The starting design is a nanobody resting against the helices and strands of its target, NADH dehydrogenase [ubiquinone] 1 alpha subcomplex subunit 2 from Echinostomatoidea.

Target sequence: MSTTMASLAKFGPKVKELRILLSPSAVSSKGTREFLTKHYATLKRENPQLKFMIREAQGTSPKVYTRYEYGKEAMISLVDNSAEEVLEKIKDLSRC

Starting binder: QVQLVESGGGLVQAGGSLRLSCAASERLSSDWDVGWFRQAPGKEREFVAAIYGSLGIKDYADSVKGRFTISRDNNKNTISLQMNSLKPEDTAVYYCAAKDPESDPPGGDGFAHWGQGTQVTVSS

Numbering runs sequentially along each chain, without an antibody scheme. All structures and binding effects here are computed predictions, not measurements.

Acidic residues in the binder's three binding loops, the CDRs, meet a positively charged surface. Asp31 and Glu102 form salt bridges with target Arg55, Asp33 with target Lys44, Asp59 with target Arg45, and Asp104 with target Lys51. In CDR2, Tyr52, Leu55 and Ile57 cover the area around target Leu36, Tyr40 and Ile54. Each candidate is built from and compared with the working design, the best one so far.

Let's talk about I57P in CDR2, together with E102I, S103G and P105S in CDR3. They are predicted to hurt binding badly, and no reliable pose emerges. Binder Ile57 had rested on target Tyr40, and binder Pro105 on target Gln49, Leu50 and Lys51. Disturbing that packing while removing the charge of binder Glu102 could explain the loss, but no single replacement can be blamed.

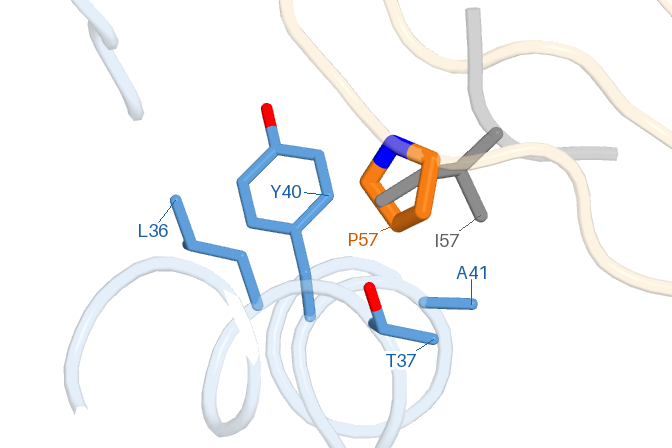
I57P beside target Leu36, Thr37, Tyr40 and Ala41, with the old side chain gray, the new one orange and target residues blue. Dashes in these pictures mark polar contacts in a single prediction; the text counts only contacts that most of the models share.

The next candidate carries Y52K and G108K; predicted affinity falls far below the working design's, and its placement is uncertain. Binder Tyr52 had lain against target Tyr40, Ala41 and Lys44, while Gly108 in CDR3 only grazed target Pro48. Losing a ring and adding positive charges plausibly suits this basic surface poorly.

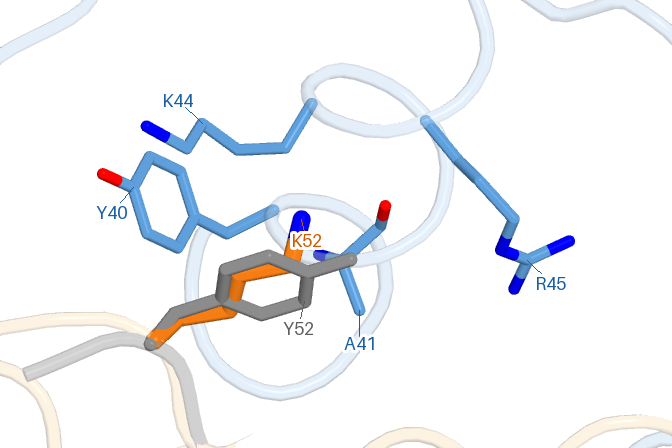
Y52K laid onto the earlier pose, with target Tyr40, Ala41, Lys44 and Arg45.

With P101G in CDR3, the binder is expected to bind about as tightly. Both proline and glycine merely brush target Lys51 and Met53, so there may be little to lose. Binder Lys99 no longer sits near the like charge of target Lys44, but this brings no evident benefit, and the starting design stays.

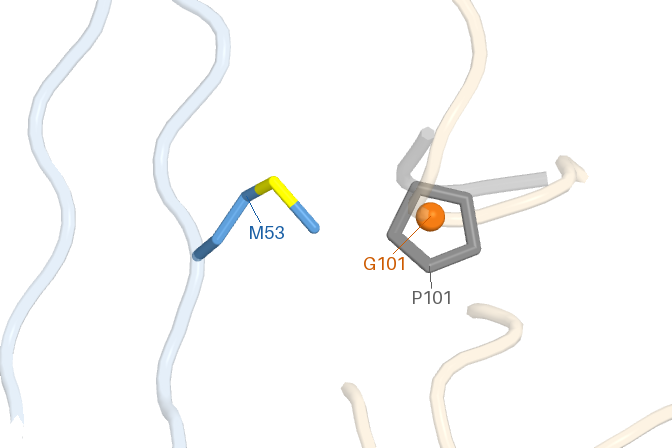
P101G beside target Met53.

Modelled affinity following Y52R, I57E, E102D and G108A turns out much lower, with no dependable pose. Charged side chains replace the binder's Tyr52 and Ile57, which both leaned on target Tyr40, and the acid that reached target Arg55 is shortened. Either could matter, but their effects cannot be separated.

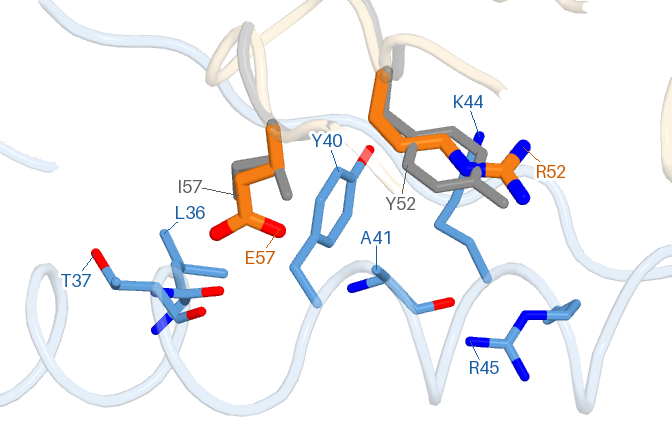
Y52R and I57E laid onto the earlier pose, near target Tyr40, Ala41, Lys44 and Arg45.

Following S54W in CDR2 and G108P in CDR3, predicted binding is enhanced. Binder Ser54 scarcely reached target Ile54, whereas tryptophan covers target Leu36, Tyr40 and Ile54 and hydrogen-bonds to target Glu56. Binder Leu55 loses its hold on target Leu36 and Ile54, and binder Asp31 loses its salt bridge. Burying the large ring may outweigh those losses, though binder Pro108, still only grazing target Pro48, could help by stiffening its loop. Both replacements enter the working design.

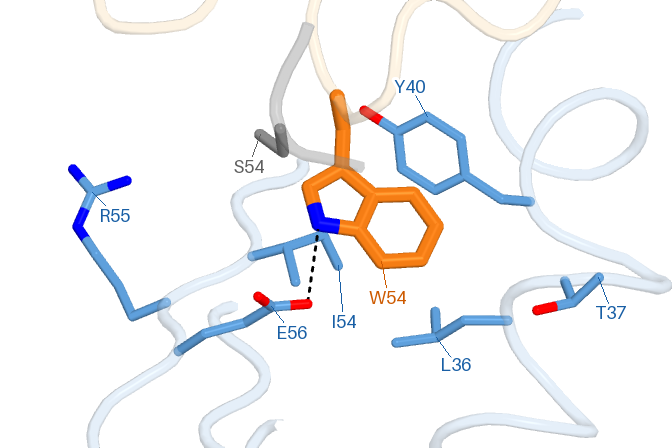
S54W among target Leu36, Tyr40, Ile54 and Glu56.

Put simply, Y52F is predicted to make this binder stick less tightly. Phenylalanine keeps the CDR2 contacts with target Tyr40, Ala41 and Lys44, so the contacts do not explain why the missing hydroxyl matters. Tyrosine stays.

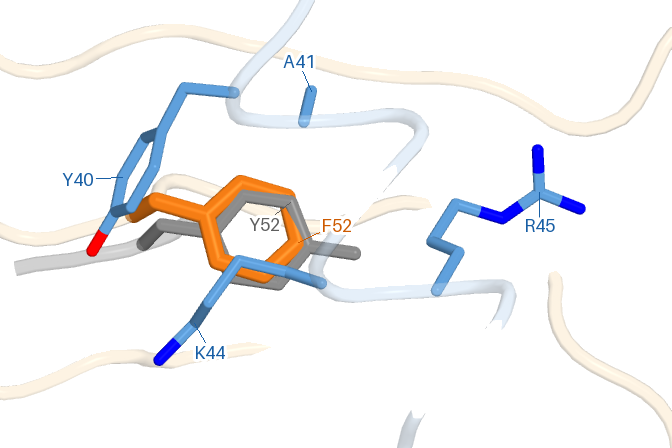
Y52F beside target Tyr40, Ala41, Lys44 and Arg45.

Let's talk about L55Y in CDR2, with K99R, P106L and D109F in CDR3. Together they are predicted to help binding. Binder Leu55 had been left without a steady partner, and tyrosine now rests against target Glu56 and hydrogen-bonds to it. In the binder's CDR3, Arg99 remains near target Lys44, Leu106 makes no lasting contact, and Phe109 skims target Pro48 as aspartate did. The tyrosine offers the most visible explanation, but it is not tested alone. All four carry forward.

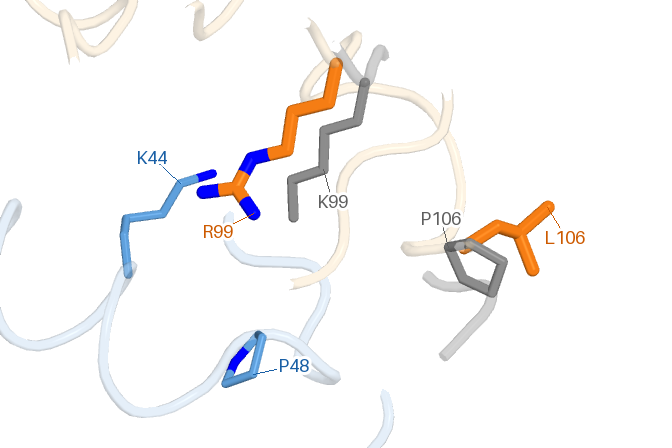
K99R and P106L, with target Lys44 and Pro48.

Another candidate carries G110V in CDR3; computed affinity drops sharply, and the binder cannot be placed with confidence. Glycine made only glancing contact with target Pro48. The loop may need its small size or backbone freedom, neither of which branched valine offers.

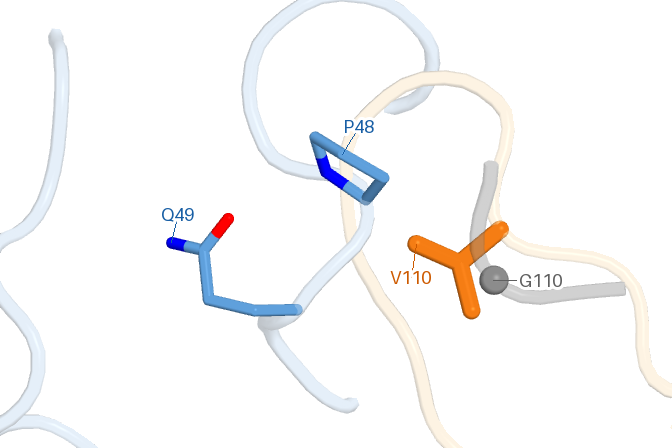
G110V laid onto the earlier pose, near target Pro48 and Gln49.

With W54S, which restores the original serine, the binder is expected to bind more tightly. The tryptophan's broad packing goes, but serine now hydrogen-bonds to target Tyr40 and the backbone of target Ile54, also nestling against the latter. Binder Tyr55 gives up its hydrogen bond to target Glu56 and settles onto target Leu36, Tyr40 and Ile54, while binder Tyr52 loses contact with target Tyr40.

This patch seems to have room for one large ring from binder positions 54 and 55, so a small polar neighbor may serve better once tyrosine is present. The reversion is kept, and it shows why earlier replacements deserve another look when their surroundings change.

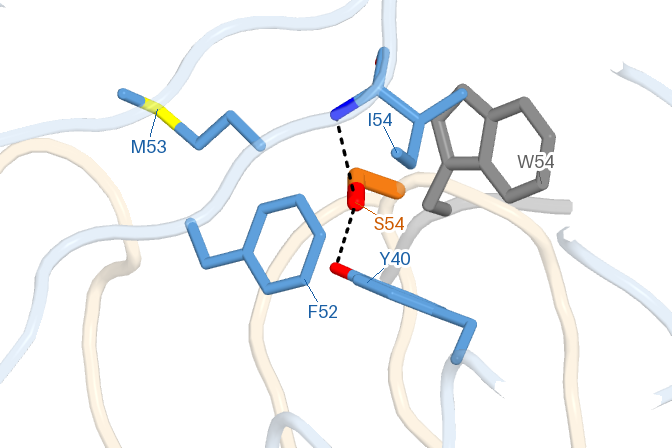
W54S with the old binder laid onto the new pose, beside target Tyr40, Phe52, Met53 and Ile54.

Predicted affinity following F109M in CDR3 turns out lower. Both the aromatic ring and the flexible methionine only skim target Pro48, leaving the difference unexplained by contacts. The working design keeps phenylalanine.

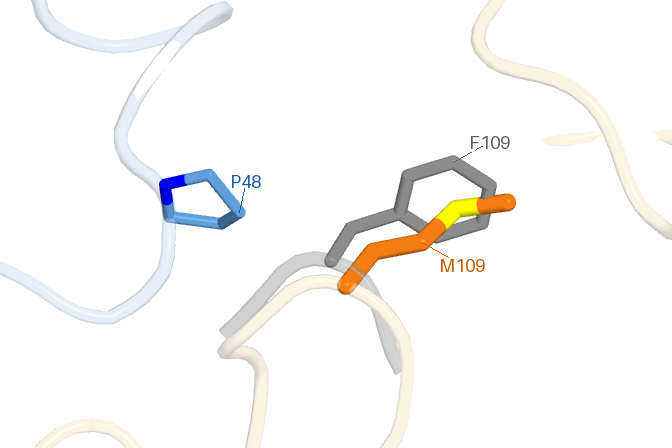
F109M beside target Pro48.

Following S103W in CDR3, modelled binding is greatly reduced, and no trustworthy pose is found. Serine hardly touched target Lys51, but it sits between the binder's Glu102 and Asp104, both salt bridge partners for the target. A bulky ring might disrupt that stretch.

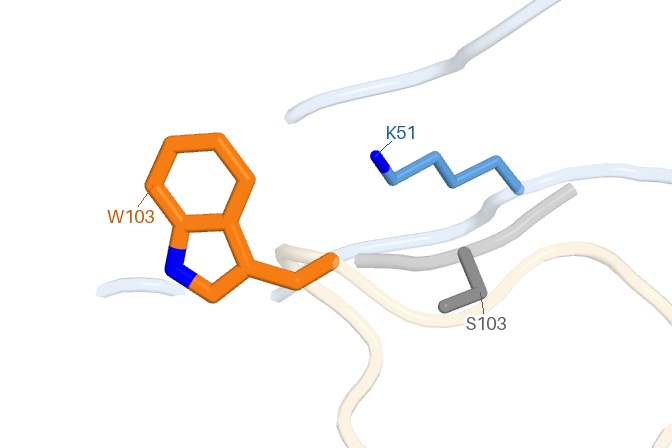
S103W beside target Lys51.

Put simply, S103R is expected to make the binder stick far less tightly. Arginine makes the same faint contact with target Lys51 as serine. Target Tyr40 regains binder Tyr52 but loses the hydrogen bond from binder Ser54 and the packing from binder Tyr55, and binder Pro105 leaves target Lys51. Charge repulsion may contribute, but since neutral tryptophan also fares badly, size is the simpler shared explanation. Serine stays.

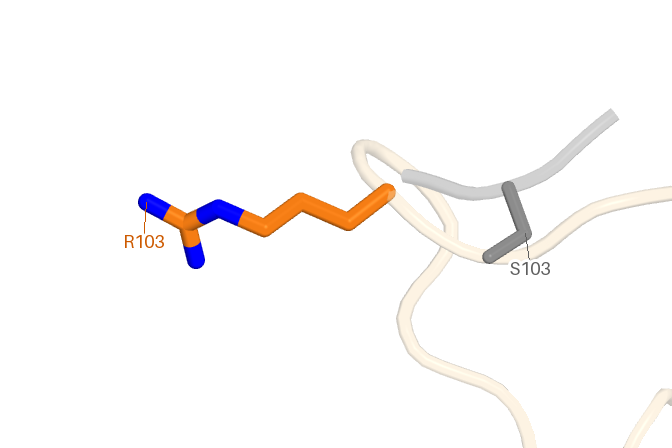
S103R, with no target residue near enough to be drawn.

Let's talk about D59E in CDR2. It is predicted to hurt binding severely, leaving the pose unresolved. Aspartate sat against target Ala41 and paired with target Arg45. Glutamate keeps the charge but is one carbon longer, which suggests that reach matters here.

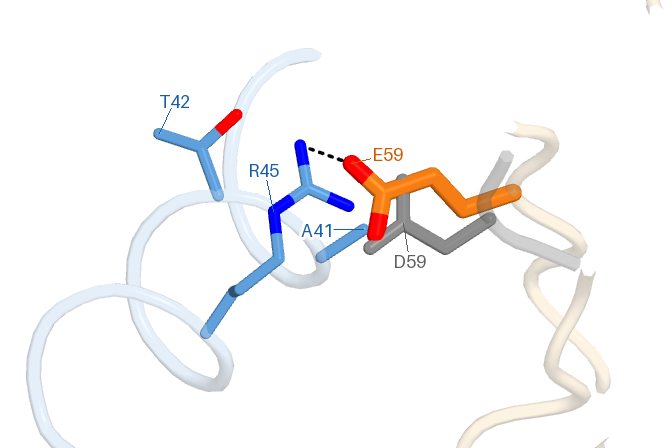
D59E beside target Ala41, Thr42 and Arg45.

The next candidate combines Y52L with R99Y, D104N and P105Y in CDR3; predicted affinity decreases steeply, with no convincing pose. It removes a positive charge near target Lys44, but also the binder's ring against target Ala41 and Lys44, its acid paired with target Lys51, and its proline against target Gln49 and Lys51. Any relief from repulsion appears outweighed, though the individual costs are unknown.

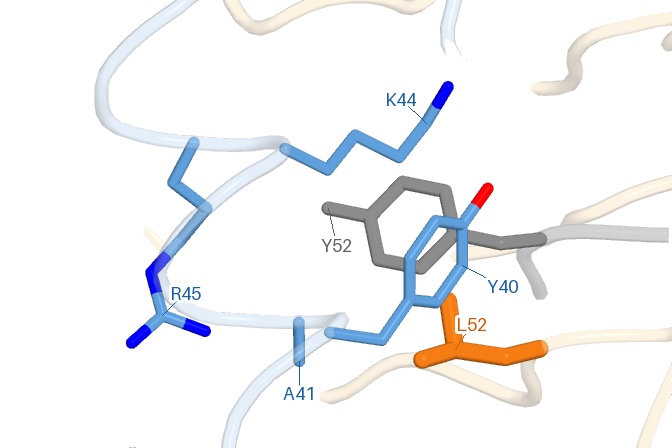
Y52L beside target Tyr40, Ala41, Lys44 and Arg45.

With D33W in CDR1, the binder is expected to bind much less tightly. The salt bridge to target Lys44 gives way to packing against target Tyr40, and the pose shifts. Binder Ser30 and Asp31 gain hydrogen bonds to target Glu56, but binder Tyr52 leaves target Ala41 and Lys44, and framework Phe47 leaves target Arg45. The new contacts apparently cannot repay the lost grip on this helix.

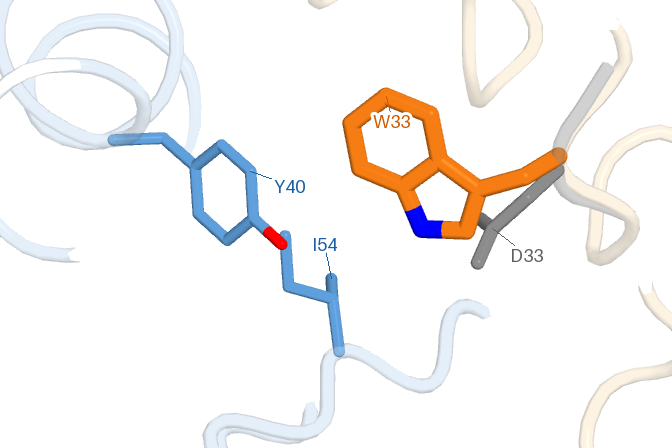
D33W with the old binder laid onto the new pose, near target Tyr40 and Ile54.

Computed affinity following P105D in CDR3 turns out higher. Proline had rested against target Gln49 and Lys51. Aspartate finds no steady partner, but neighboring binder Leu106 now lies against target Gln49. Removing proline may let the loop settle differently, and extra negative charge may suit the basic surface. The replacement is kept.

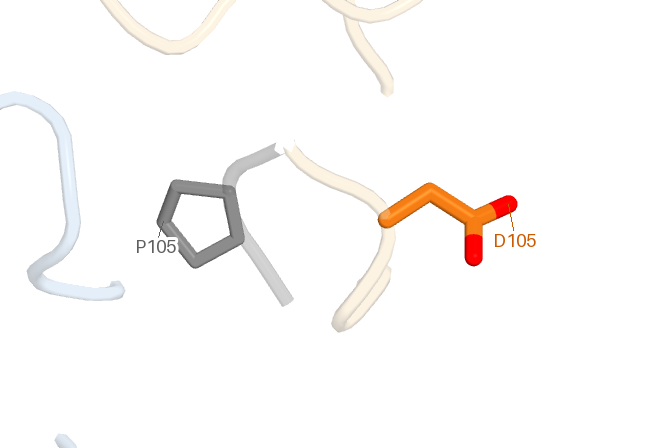
P105D with the old binder laid onto the new pose and no target residue near enough to be drawn.

This working design is the best overall, with a confidently modelled interface and far better predicted binding than the start. It carries L55Y, K99R, P105D, P106L, G108P and D109F.

Final binder: QVQLVESGGGLVQAGGSLRLSCAASERLSSDWDVGWFRQAPGKEREFVAAIYGSYGIKDYADSVKGRFTISRDNNKNTISLQMNSLKPEDTAVYYCAARDPESDDLGPFGFAHWGQGTQVTVSS

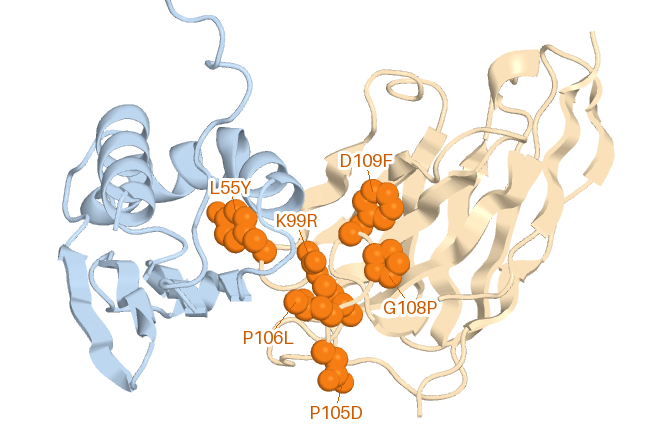
The whole final complex, with the target pale blue, the binder pale orange and side chains that differ from the start as orange spheres.

Against this target, the predictions favor acids facing the basic residues: binder Asp33 at target Lys44, the short binder Asp59 at target Arg45, binder Asp104 at target Lys51, and binder Asp31 and Glu102 at target Arg55. Only Asp33 and Asp59 are supported by single replacements.

They also favor aromatic packing from CDR2, with binder Tyr52 against target Tyr40, Ala41 and Lys44, and binder Tyr55 across target Leu36, Tyr40, Ile54 and Glu56. Beside Tyr55, the binder does better with a small, hydrogen-bonding Ser54, while its Ile57 and Phe47 add nonpolar contact. In CDR3, the preferred arrangement has small residues at 103 and 110, phenylalanine over methionine at 109, and Asp105 beside a Leu106 that reaches target Gln49.

The predictions argue against bulk at binder positions 33, 103 and 110, against lengthening the acid at 59, and against replacing the tyrosine at 52, even with phenylalanine.